Changing an antibody's interface with Vibrio TusB/DsrH

The target is a putative sulphur relay protein, TusB/DsrH, from Vibrio. Its site centres on a strand and the following helix, where hydrophobic side chains lie beside acidic ones. All structures and binding effects here come from computation, and none has been measured.

Target sequence: MLHIIKTQSAIADAMSYVSDNDAILLVEDAVYVSNTEHSGFTHLSKSISQCYVLEADLNARGVVGFVNSNIQVVDFLGWVALTEQYQQSMTWE

Starting antibody Fv: VH: QVELVQSGAEVKKPGESLKISCKGSGYDFGGRFVGWVRQAPGKGLEWMGIISESVSATRYSPSFQGQVTISADKSISTAYLQWSSLKASDTAMYYCARRSPGLNLGALAYWGQGTLVTVSS VL: DIALTQPASVSGSPGQSITISCTGTSSDVLSNYYVSWYQQHPGKAPKLMIYEDKKRPSGVSNRFSGSKSGNTASLTISGLQAEDEADYYCSSTGQFMTDTVFGGGTKLTVL

The predicted pose of the binder on its target:
């Protein structure tokens, strides 16, 4: 399952449904949670190797330099690749 | 059975243009990526870049940005690698590669046979 | 920004086990990215031997195993055979998932 998370407030609920075979993609305002210092970051830490964050949304917010080094930054093609890898997706907002 | 068939070997002179092809068969094409890999004689593998045939969008390795053009025609399941002006240093084997469905993008399960490009005066 | 370092060559006798290392230049980067291993015989295209650090594709012998600890991935070949003589490449994703980085390759000689 690919979990696409759009908001900071949706992180906790979304992460409660993540299994070991899933991926998490942070988009829109959820990209702020990719910072280790963000209060919501602890929801990601157990699944950090499954976490991705969209570069375009980081750039739009000026926060690309604050992404935790263990979270994989993806461009548009990386998003397409994730949708090919996972047959099902769910959007959280 | 997935197959990638590349165009035949090429012998060219510096300054000439070239377009080589990689045709895929034997799989469903929803969201397909094709990568290109260079191997100079006696050297290792070098990543050149990737294209999504589904959205016709490309990402180049920094070393190859502006040096080659990667394109695709999804109607015939074919990706292309193209030079506008070949150099002697472009002499190499060129491979196309694809992942298996459900594997990560870096798991290149299918490889073409290679196209040898020789550029000499 | 990621580079992968492999030994230039390794050798072993038939029946022995050998290990090929692959180390990332940035600490912790390889620990968070999937590693793949490729075998290449002379004049042939590379063949995927290991993906997602330790998984084997269908048709790859269980004599080939992958592991990863920290910033170092390893390919282990047990029960070494003459046909295992080839070049071996590790790879990882680069800064973006659509990027790929290859190690410099390791020539395996079976004595």
């Amino acid at each position: 399952m690919l979990h696409i998370i759009k908001t900071q407030s949706a992180i906790a609920d979304a992460m409660s449904y993540v299994s070991d075979n899933d991926a998490i993609l942070l988009v829109e305002d959820a990209v702020y949670v990719s910072n280790t210092e963000h209060s919501g970051f602890t929801h990601l830490s157990k699944s950090i190797s499954q976490c991705y964050v969209l570069e375009a949304d980081l750039n739009a917010r000026g926060v690309v330099g604050f992404v935790n080094s263990n979270i994989q930054v993806v461009d548009f093609l990386g998003w397409v690749a994730l949708t090919e890898q996972y047959q099902q997706s769910m959007t959280w907002e | 059975q997935v197959e990638l068939v590349q165009s035949g070997a090429e012998v060219k002179k510096p300054g000439e243009s070239l377009k080589i092809s990689c045709k895929g068969s034997g799989y469903d094409f929803g969201g397909r990526f094709v990568g290109w890999v260079r191997q100079a004689p006696g050297k290792g593998l070098e990543w050149m870049g990737i294209i999504s045939e589904s959205v016709s969008a490309t990402r180049y390795s920094p070393s190859f940005q502006g040096q080659v053009t990667i394109s695709a025609d999804k109607s015939i399941s074919t990706a292309y690698l193209q030079w506008s002006s070949l150099k002697a240093s472009d002499t190499a084997m060129y491979y196309c590669a694809r992942r298996s469905p459900g594997l990560n993008l870096g798991a290149l399960a299918y490889w073409g046979q290679g196209t040898l490009v020789t550029v000499s005066s | 920004d990621i580079a992968l370092t492999q030994p230039a060559s390794v050798s072993g006798s038939p029946g022995q086990s050998i290990t090929i290392s692959c180390t990332g230049t940035s600490s912790d980067v390889l620990s968070n990215y999937y590693v793949s291993w490729y075998q290449q015989h002379p004049g042939k295209a590379p063949k995927l031997m290991i993906y997602e650090d330790k998984k084997r594709p269908s048709g790859v012998s269980n004599r080939f195993s992958g592991s990863k600890s920290g910033n170092t991935a390893s390919l282990t070949i047990s029960g070494l055979q003459a046909e295992d003589e080839a070049d071996y490449y590790c790879s990882s994703t680069g800064q973006f998932m659509t990027d790929t980085v290859f190690g410099g390759g390791t020539k395996l000689t079976v004595l």

Numbering is sequential along each chain. Antibody residues are labelled heavy or light, and all others belong to the target. Initially, the heavy chain covers the helix from Phe76 to Glu84, while the light chain's third binding loop, CDR-L3, lies against the strand at Val73 and Val74.

How is predicted binding affected by heavy Arg32Tyr with light Gln95Met?

Result: Negatively, so the starting design remains the running best. Heavy Arg32 only grazes Glu84, as light Gln95 does Val73. The mutant cannot be placed reliably, and those marginal contacts do not explain the decline.

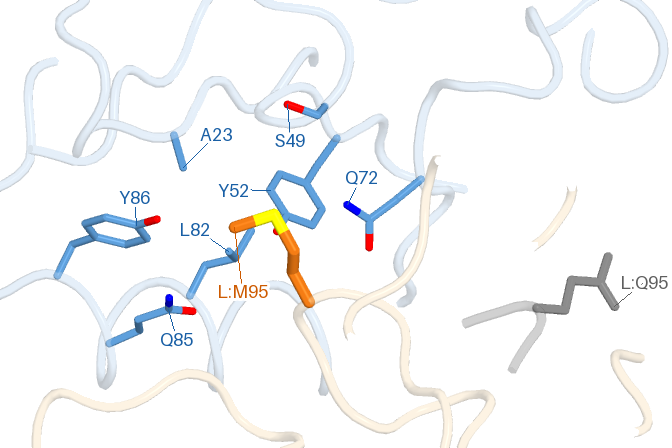
Light Gln95Met is overlaid on the earlier pose, with the old side chain gray, the new one orange, and target residues including Tyr52, Gln72 and Leu82 blue. Each close-up shows one of several predicted models, with close polar atoms joined by dashes; the text goes by what most predictions agree on, which may be fewer bonds.

Does heavy Gly106Asn disrupt the modelled association with the target?

Result: No, association is promoted, and this becomes the running best. Neither residue at this CDR-H3 position keeps a target contact. Asparagine may restrict a flexible loop, but the contacts offer no explanation.

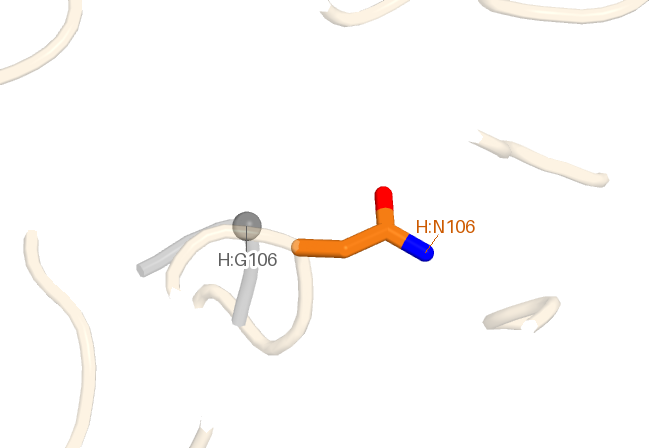
Heavy Gly106Asn has no target residue near enough to draw.

Is heavy Leu105Arg with light Tyr34Thr a gain-of-affinity pair?

Result: No, it sharply reduces predicted affinity and is discarded. Heavy Leu105 rests against Ala81, while light Tyr34 just brushes Ser49. The mutant has no dependable pose. A charge may suit the small, nonpolar Ala81 poorly, though losing the tyrosine ring could also matter.

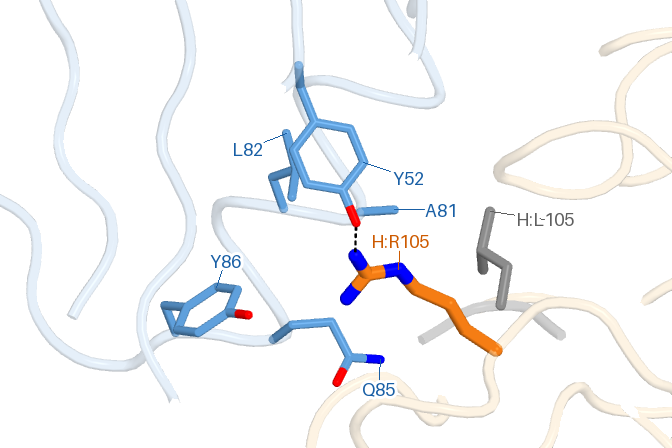
Heavy Leu105Arg is shown with Tyr52, Ala81, Leu82, Gln85 and Tyr86.

How is modelled binding affected by heavy Arg32Tyr with light Thr93Leu?

Result: Negatively, and neither is kept. In the running best, heavy Arg32 lies against Glu84 and bonds to it through the backbone, while light Thr93 hydrogen-bonds to Gln72. The mutant's placement is uncertain. Leucine lacks threonine's hydroxyl and tyrosine lacks arginine's charge, so either could be responsible.

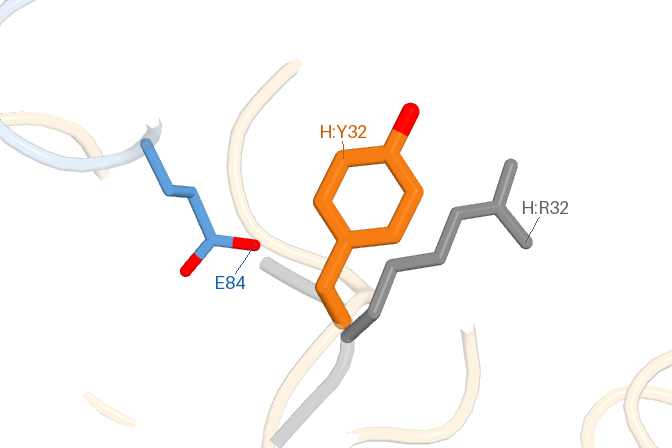
Heavy Arg32Tyr appears beside Glu84.

Do heavy Phe33Glu and heavy Arg59Tyr disrupt association?

Result: Yes, predicted association is severely disrupted, and both are dropped. Heavy Phe33 nestles among Leu77, Val80, Ala81 and Glu84, and heavy Arg59 forms a salt bridge with Asp75. No reliable pose emerges for the mutant. Adding an acid while removing a positive charge plausibly clashes with this partly acidic surface.

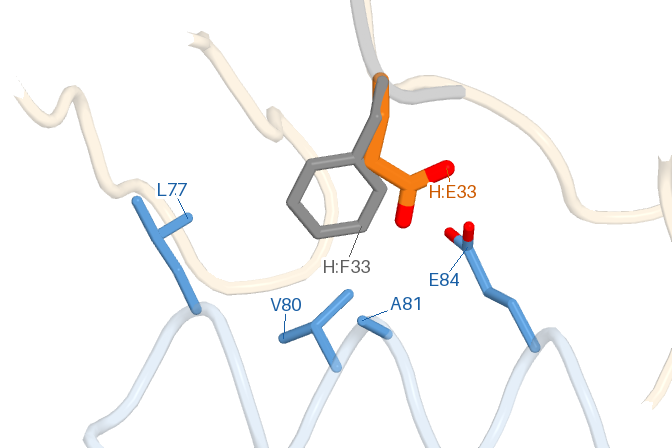
Heavy Phe33Glu is overlaid on the earlier pose beside Leu77, Val80, Ala81 and Glu84.

Is light Gln95Arg with light Thr100Gln a gain-of-affinity pair?

Result: Yes, computed affinity improves, and both join the running best. Light Arg95 preserves the packing and backbone pairing with Val73 but loses glutamine's hydrogen bond to the Ile71 backbone. Light position 100 makes no lasting contact either way, leaving the gain unexplained.

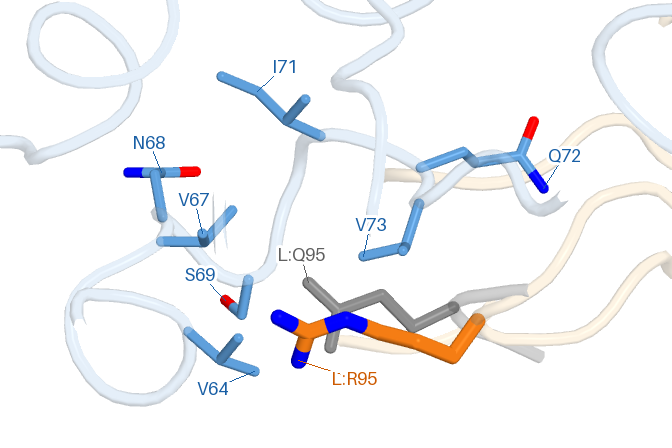
Light Gln95Arg is drawn with target residues including Ile71, Gln72 and Val73.

How is predicted binding affected by heavy Phe33Leu with heavy Arg99Pro?

Result: It isn't, really, and the running best stands. Leucine retains only Ala81 of phenylalanine's partners. Proline gives up arginine's Glu84 salt bridge, Ala81 backbone bond and Gln85 packing. New contacts may compensate: heavy Ser54 hydrogen-bonds to Glu84, and Gln85 gains a bond from the heavy Leu103 backbone and packing from heavy Leu105.

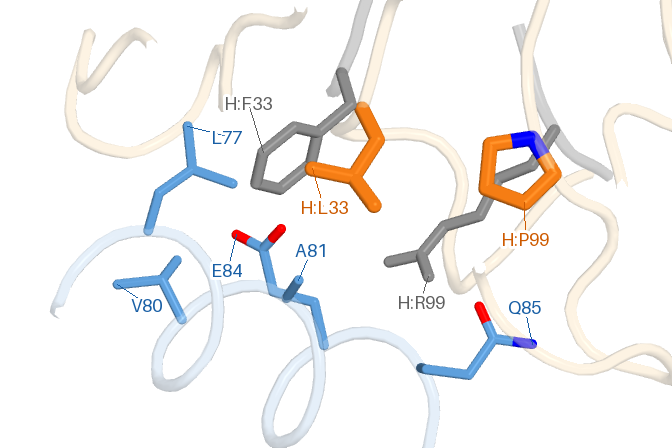
Heavy Phe33Leu and heavy Arg99Pro appear with Leu77, Val80, Ala81, Glu84 and Gln85.

Do heavy Phe33Trp and light Asn32Asp disrupt association?

Result: Yes, modelled association is greatly weakened, and neither is kept. Beforehand, heavy Phe33 sits against the helix and light Asn32 hydrogen-bonds to Asn70. Afterwards, the complex cannot be modelled with confidence. Tryptophan may be too bulky, or aspartate's charge unwelcome.

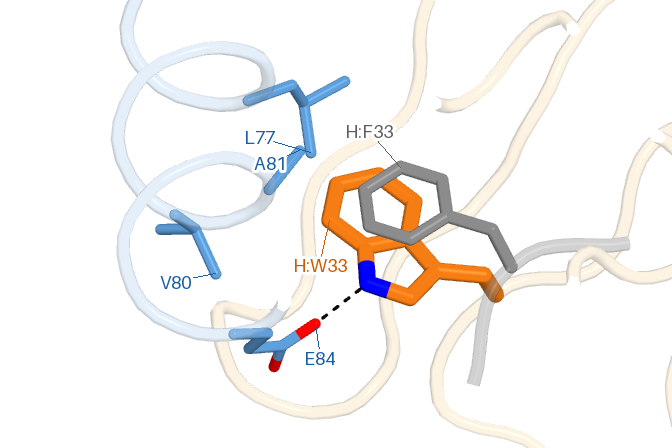
Heavy Phe33Trp is shown with Leu77, Val80, Ala81 and Glu84.

Is heavy Ser54Thr a gain-of-affinity substitution?

Result: No, predicted affinity is about the same, so serine stays. Serine skims Val80 and Glu84, and threonine only Glu84, suggesting that the extra methyl finds little to touch. Light Arg95 gains a bond to the Val67 backbone without evident benefit.

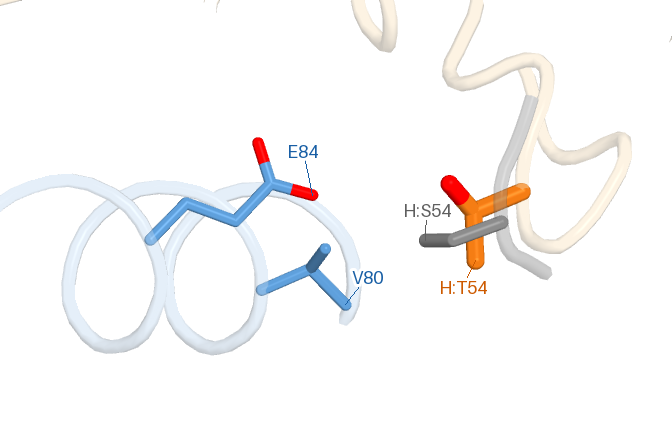
Heavy Ser54Thr is drawn beside Val80 and Glu84.

How is computed binding affected by light Phe96His?

Result: Hardly at all, and phenylalanine stays. Both rings lie against Glu55 and Val73. Histidine trades Asp75 packing for a hydrogen bond to Glu55, and light Met97 gains backbone pairing with Val73, apparently an even exchange.

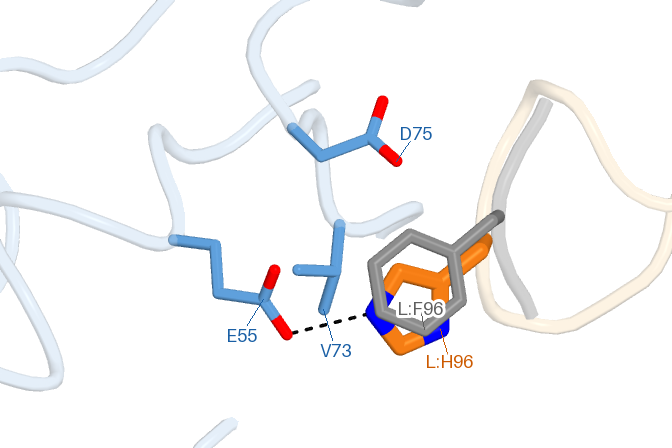
Light Phe96His appears with Glu55, Val73 and Asp75.

Does light Phe96Asn disrupt association?

Result: Yes, predicted association is disrupted, and the mutant is dropped. Asparagine hydrogen-bonds to Asp75 but loses the ring's packing. Bonds from light Tyr33 to Ser69, light Gly94 to Gln72 and light Arg95 to Val73 also disappear. Packing against Val73 may therefore help seat the light chain along the strand.

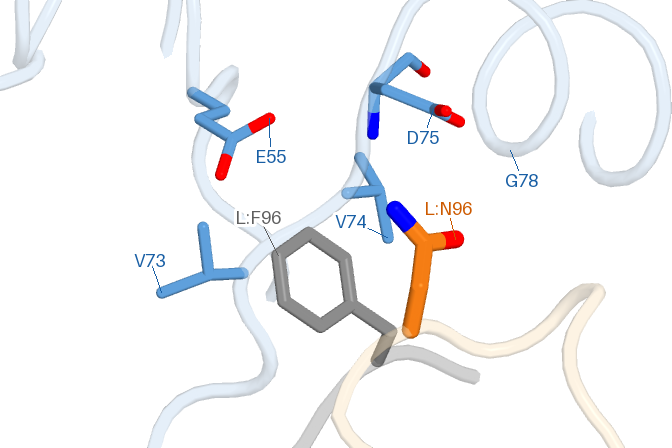
Light Phe96Asn is shown with Glu55, Val73, Val74, Asp75 and Gly78.

Is heavy Ala57Tyr with light Phe96His a gain-of-affinity pair?

Result: No, it reduces modelled affinity and is set aside. Tyrosine adds Phe76 to alanine's Leu77 contact, while histidine makes the same contacts as before. Since histidine alone is roughly neutral, tyrosine is the likelier cause.

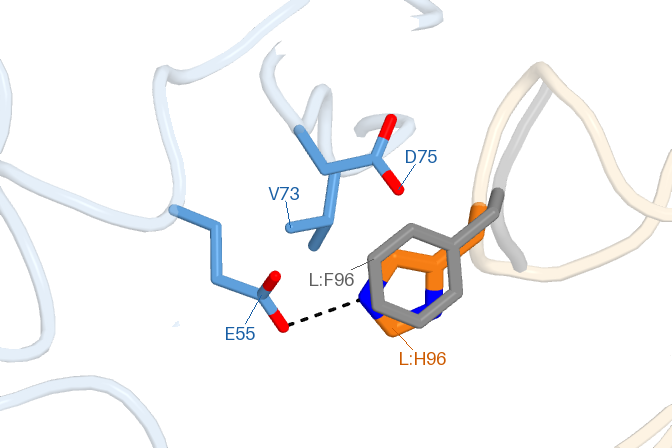
Light Phe96His is drawn beside Glu55, Val73 and Asp75.

How is predicted binding affected by heavy Ala57Ile?

Result: Negatively, so alanine stays. Like tyrosine, isoleucine reaches Phe76 as well as Leu77. Two differently shaped, larger residues add contact without benefit, suggesting that a small one fits best here.

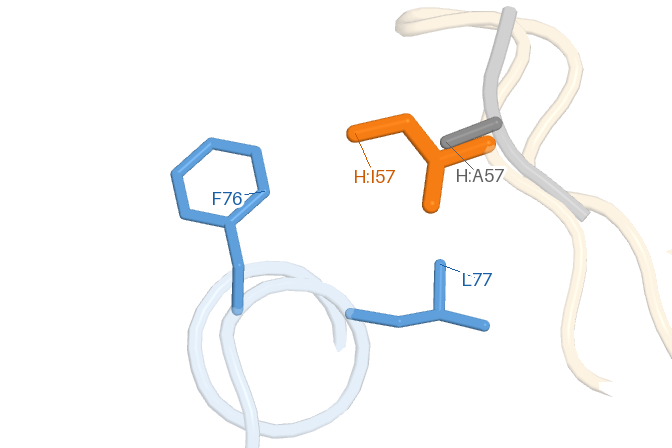
Heavy Ala57Ile appears with Phe76 and Leu77.

Do heavy Gly31Ser and light Phe96Ile disrupt association?

Result: No, computed association is promoted, and both enter the running best. Serine hydrogen-bonds to Glu84, where glycine has no stable contact. Isoleucine keeps the Val73 packing but leaves Glu55 and Asp75. Heavy Arg99 also settles against Ala81, and light Met97 gains Gln72 packing and backbone pairing with Val73. Either substitution could supply the gain.

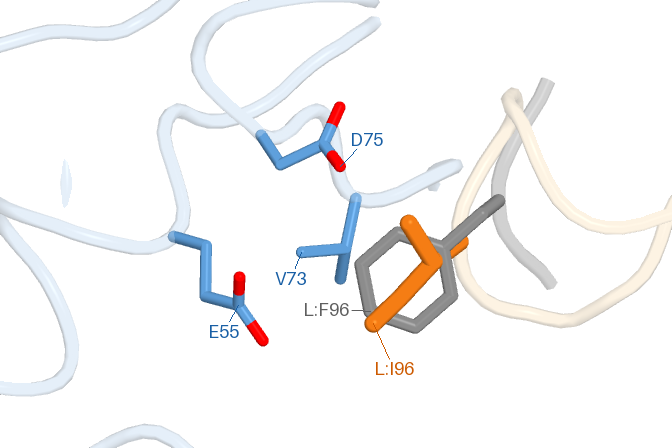
Light Phe96Ile is shown with Glu55, Val73 and Asp75.

Is light Ile96Asn with light Met97Ile a gain-of-affinity pair?

Result: No, it lowers predicted affinity and is discarded. Asparagine merely brushes Val73 and nearby residues. Light Ile97 keeps most of methionine's contacts but misses Leu82, perhaps because it is shorter. The light Gly94 backbone bond to Gln72 is also lost.

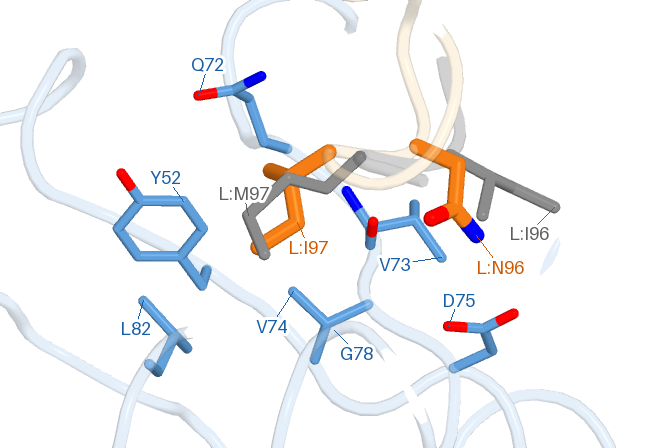
Light Met97Ile and light Ile96Asn appear with target residues including Tyr52, Val73 and Leu82.

How is modelled binding affected by heavy Arg99Val with light Arg95Asn?

Result: Very negatively, and both arginines stay. Valine loses the Ala81 contacts and Glu84 salt bridge, while asparagine loses backbone pairing with Val73. Heavy Ser31 also releases Glu84, and light Gly94 and light Met97 lose contacts with Gln72. Loosening both chains together may explain the contrast with the tolerated mutant containing heavy Arg99Pro.

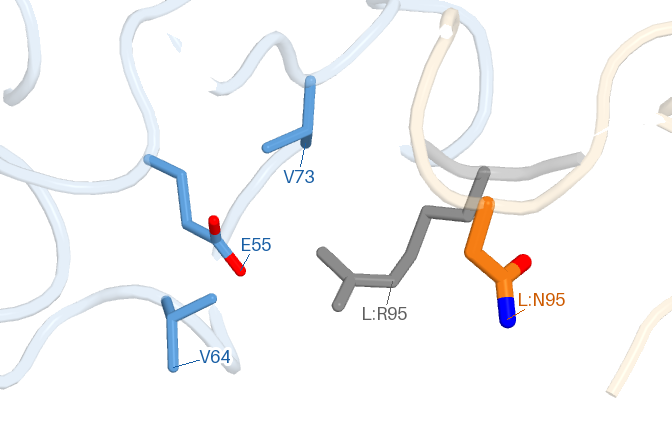
Light Arg95Asn is drawn with Glu55, Val64 and Val73.

Do heavy Pro101Gly and light Tyr33Arg disrupt association?

Result: No, predicted association is promoted, and both are carried forward. Heavy position 101 has no persistent contact either way. Light Tyr33 leans on Gln72, whereas arginine only grazes it and Ser69. Light Asn32 gains Ser49 packing, but light Gly94 and light Met97 lose their Gln72 contacts. These shifts do not clearly explain the improvement.

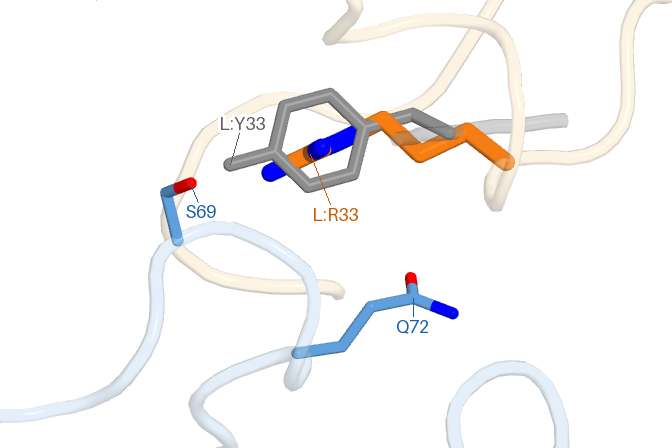
Light Tyr33Arg is shown beside Ser69 and Gln72.

Is heavy Val55Met with light Ile96Asn a gain-of-affinity pair?

Result: No, it greatly reduces computed affinity, and the running best stands. Heavy Val55 presses against Phe76 and Val80, whereas methionine scarcely reaches Val80. Asparagine replaces isoleucine's Val73 and Asp75 packing with glancing contacts, and light Thr98 loses its bond to Asp75. Poorer packing on both chains probably contributes.

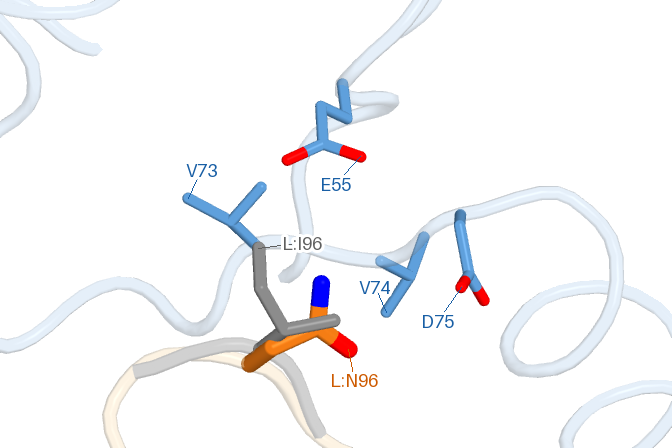
Light Ile96Asn appears with Glu55, Val73, Val74 and Asp75.

The overall best design carries heavy Gly31Ser, heavy Pro101Gly and heavy Gly106Asn, with light Tyr33Arg, light Gln95Arg, light Phe96Ile and light Thr100Gln. It is predicted to bind far better than the starting design, and its interface is modelled with confidence.

Final sequence: VH: QVELVQSGAEVKKPGESLKISCKGSGYDFGSRFVGWVRQAPGKGLEWMGIISESVSATRYSPSFQGQVTISADKSISTAYLQWSSLKASDTAMYYCARRSGGLNLNALAYWGQGTLVTVSS VL: DIALTQPASVSGSPGQSITISCTGTSSDVLSNRYVSWYQQHPGKAPKLMIYEDKKRPSGVSNRFSGSKSGNTASLTISGLQAEDEADYYCSSTGRIMTDQVFGGGTKLTVL

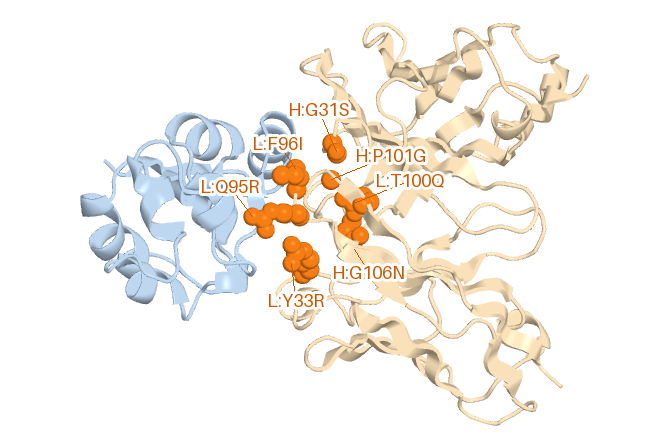
The final complex shows the target in pale blue, the antibody in pale orange and the substituted side chains as orange spheres.

On the target's helix, the predictions favor closely fitting hydrophobic side chains: heavy Phe33 between Leu77 and Glu84, heavy Val55 against Phe76 and Val80, a small heavy Ala57 on Leu77, and heavy Leu105 on Ala81. They also favor positive or hydrogen-bonding partners for the flanking acids, with heavy Arg59 and light Thr98 at Asp75, and heavy Ser31 and heavy Arg99 at Glu84. Heavy Phe33 and heavy Arg99 can nevertheless be replaced together in one mutant that forms other contacts.

Along the strand, the predictions favor isoleucine or a ring at light position 96 to cover Val73, and a long nonpolar light Met97 that reaches Tyr52, Val74 and Leu82 while its backbone pairs with Val73. Light Asn32 and light Thr93 add hydrogen bonds to Asn70 and Gln72.

The clearest things to avoid are asparagine at light 96 and extra bulk at heavy 57. Paired substitutions also caution, less decisively, against glutamate or tryptophan at heavy 33, tyrosine at heavy 32, methionine at heavy 55 and arginine at heavy 105.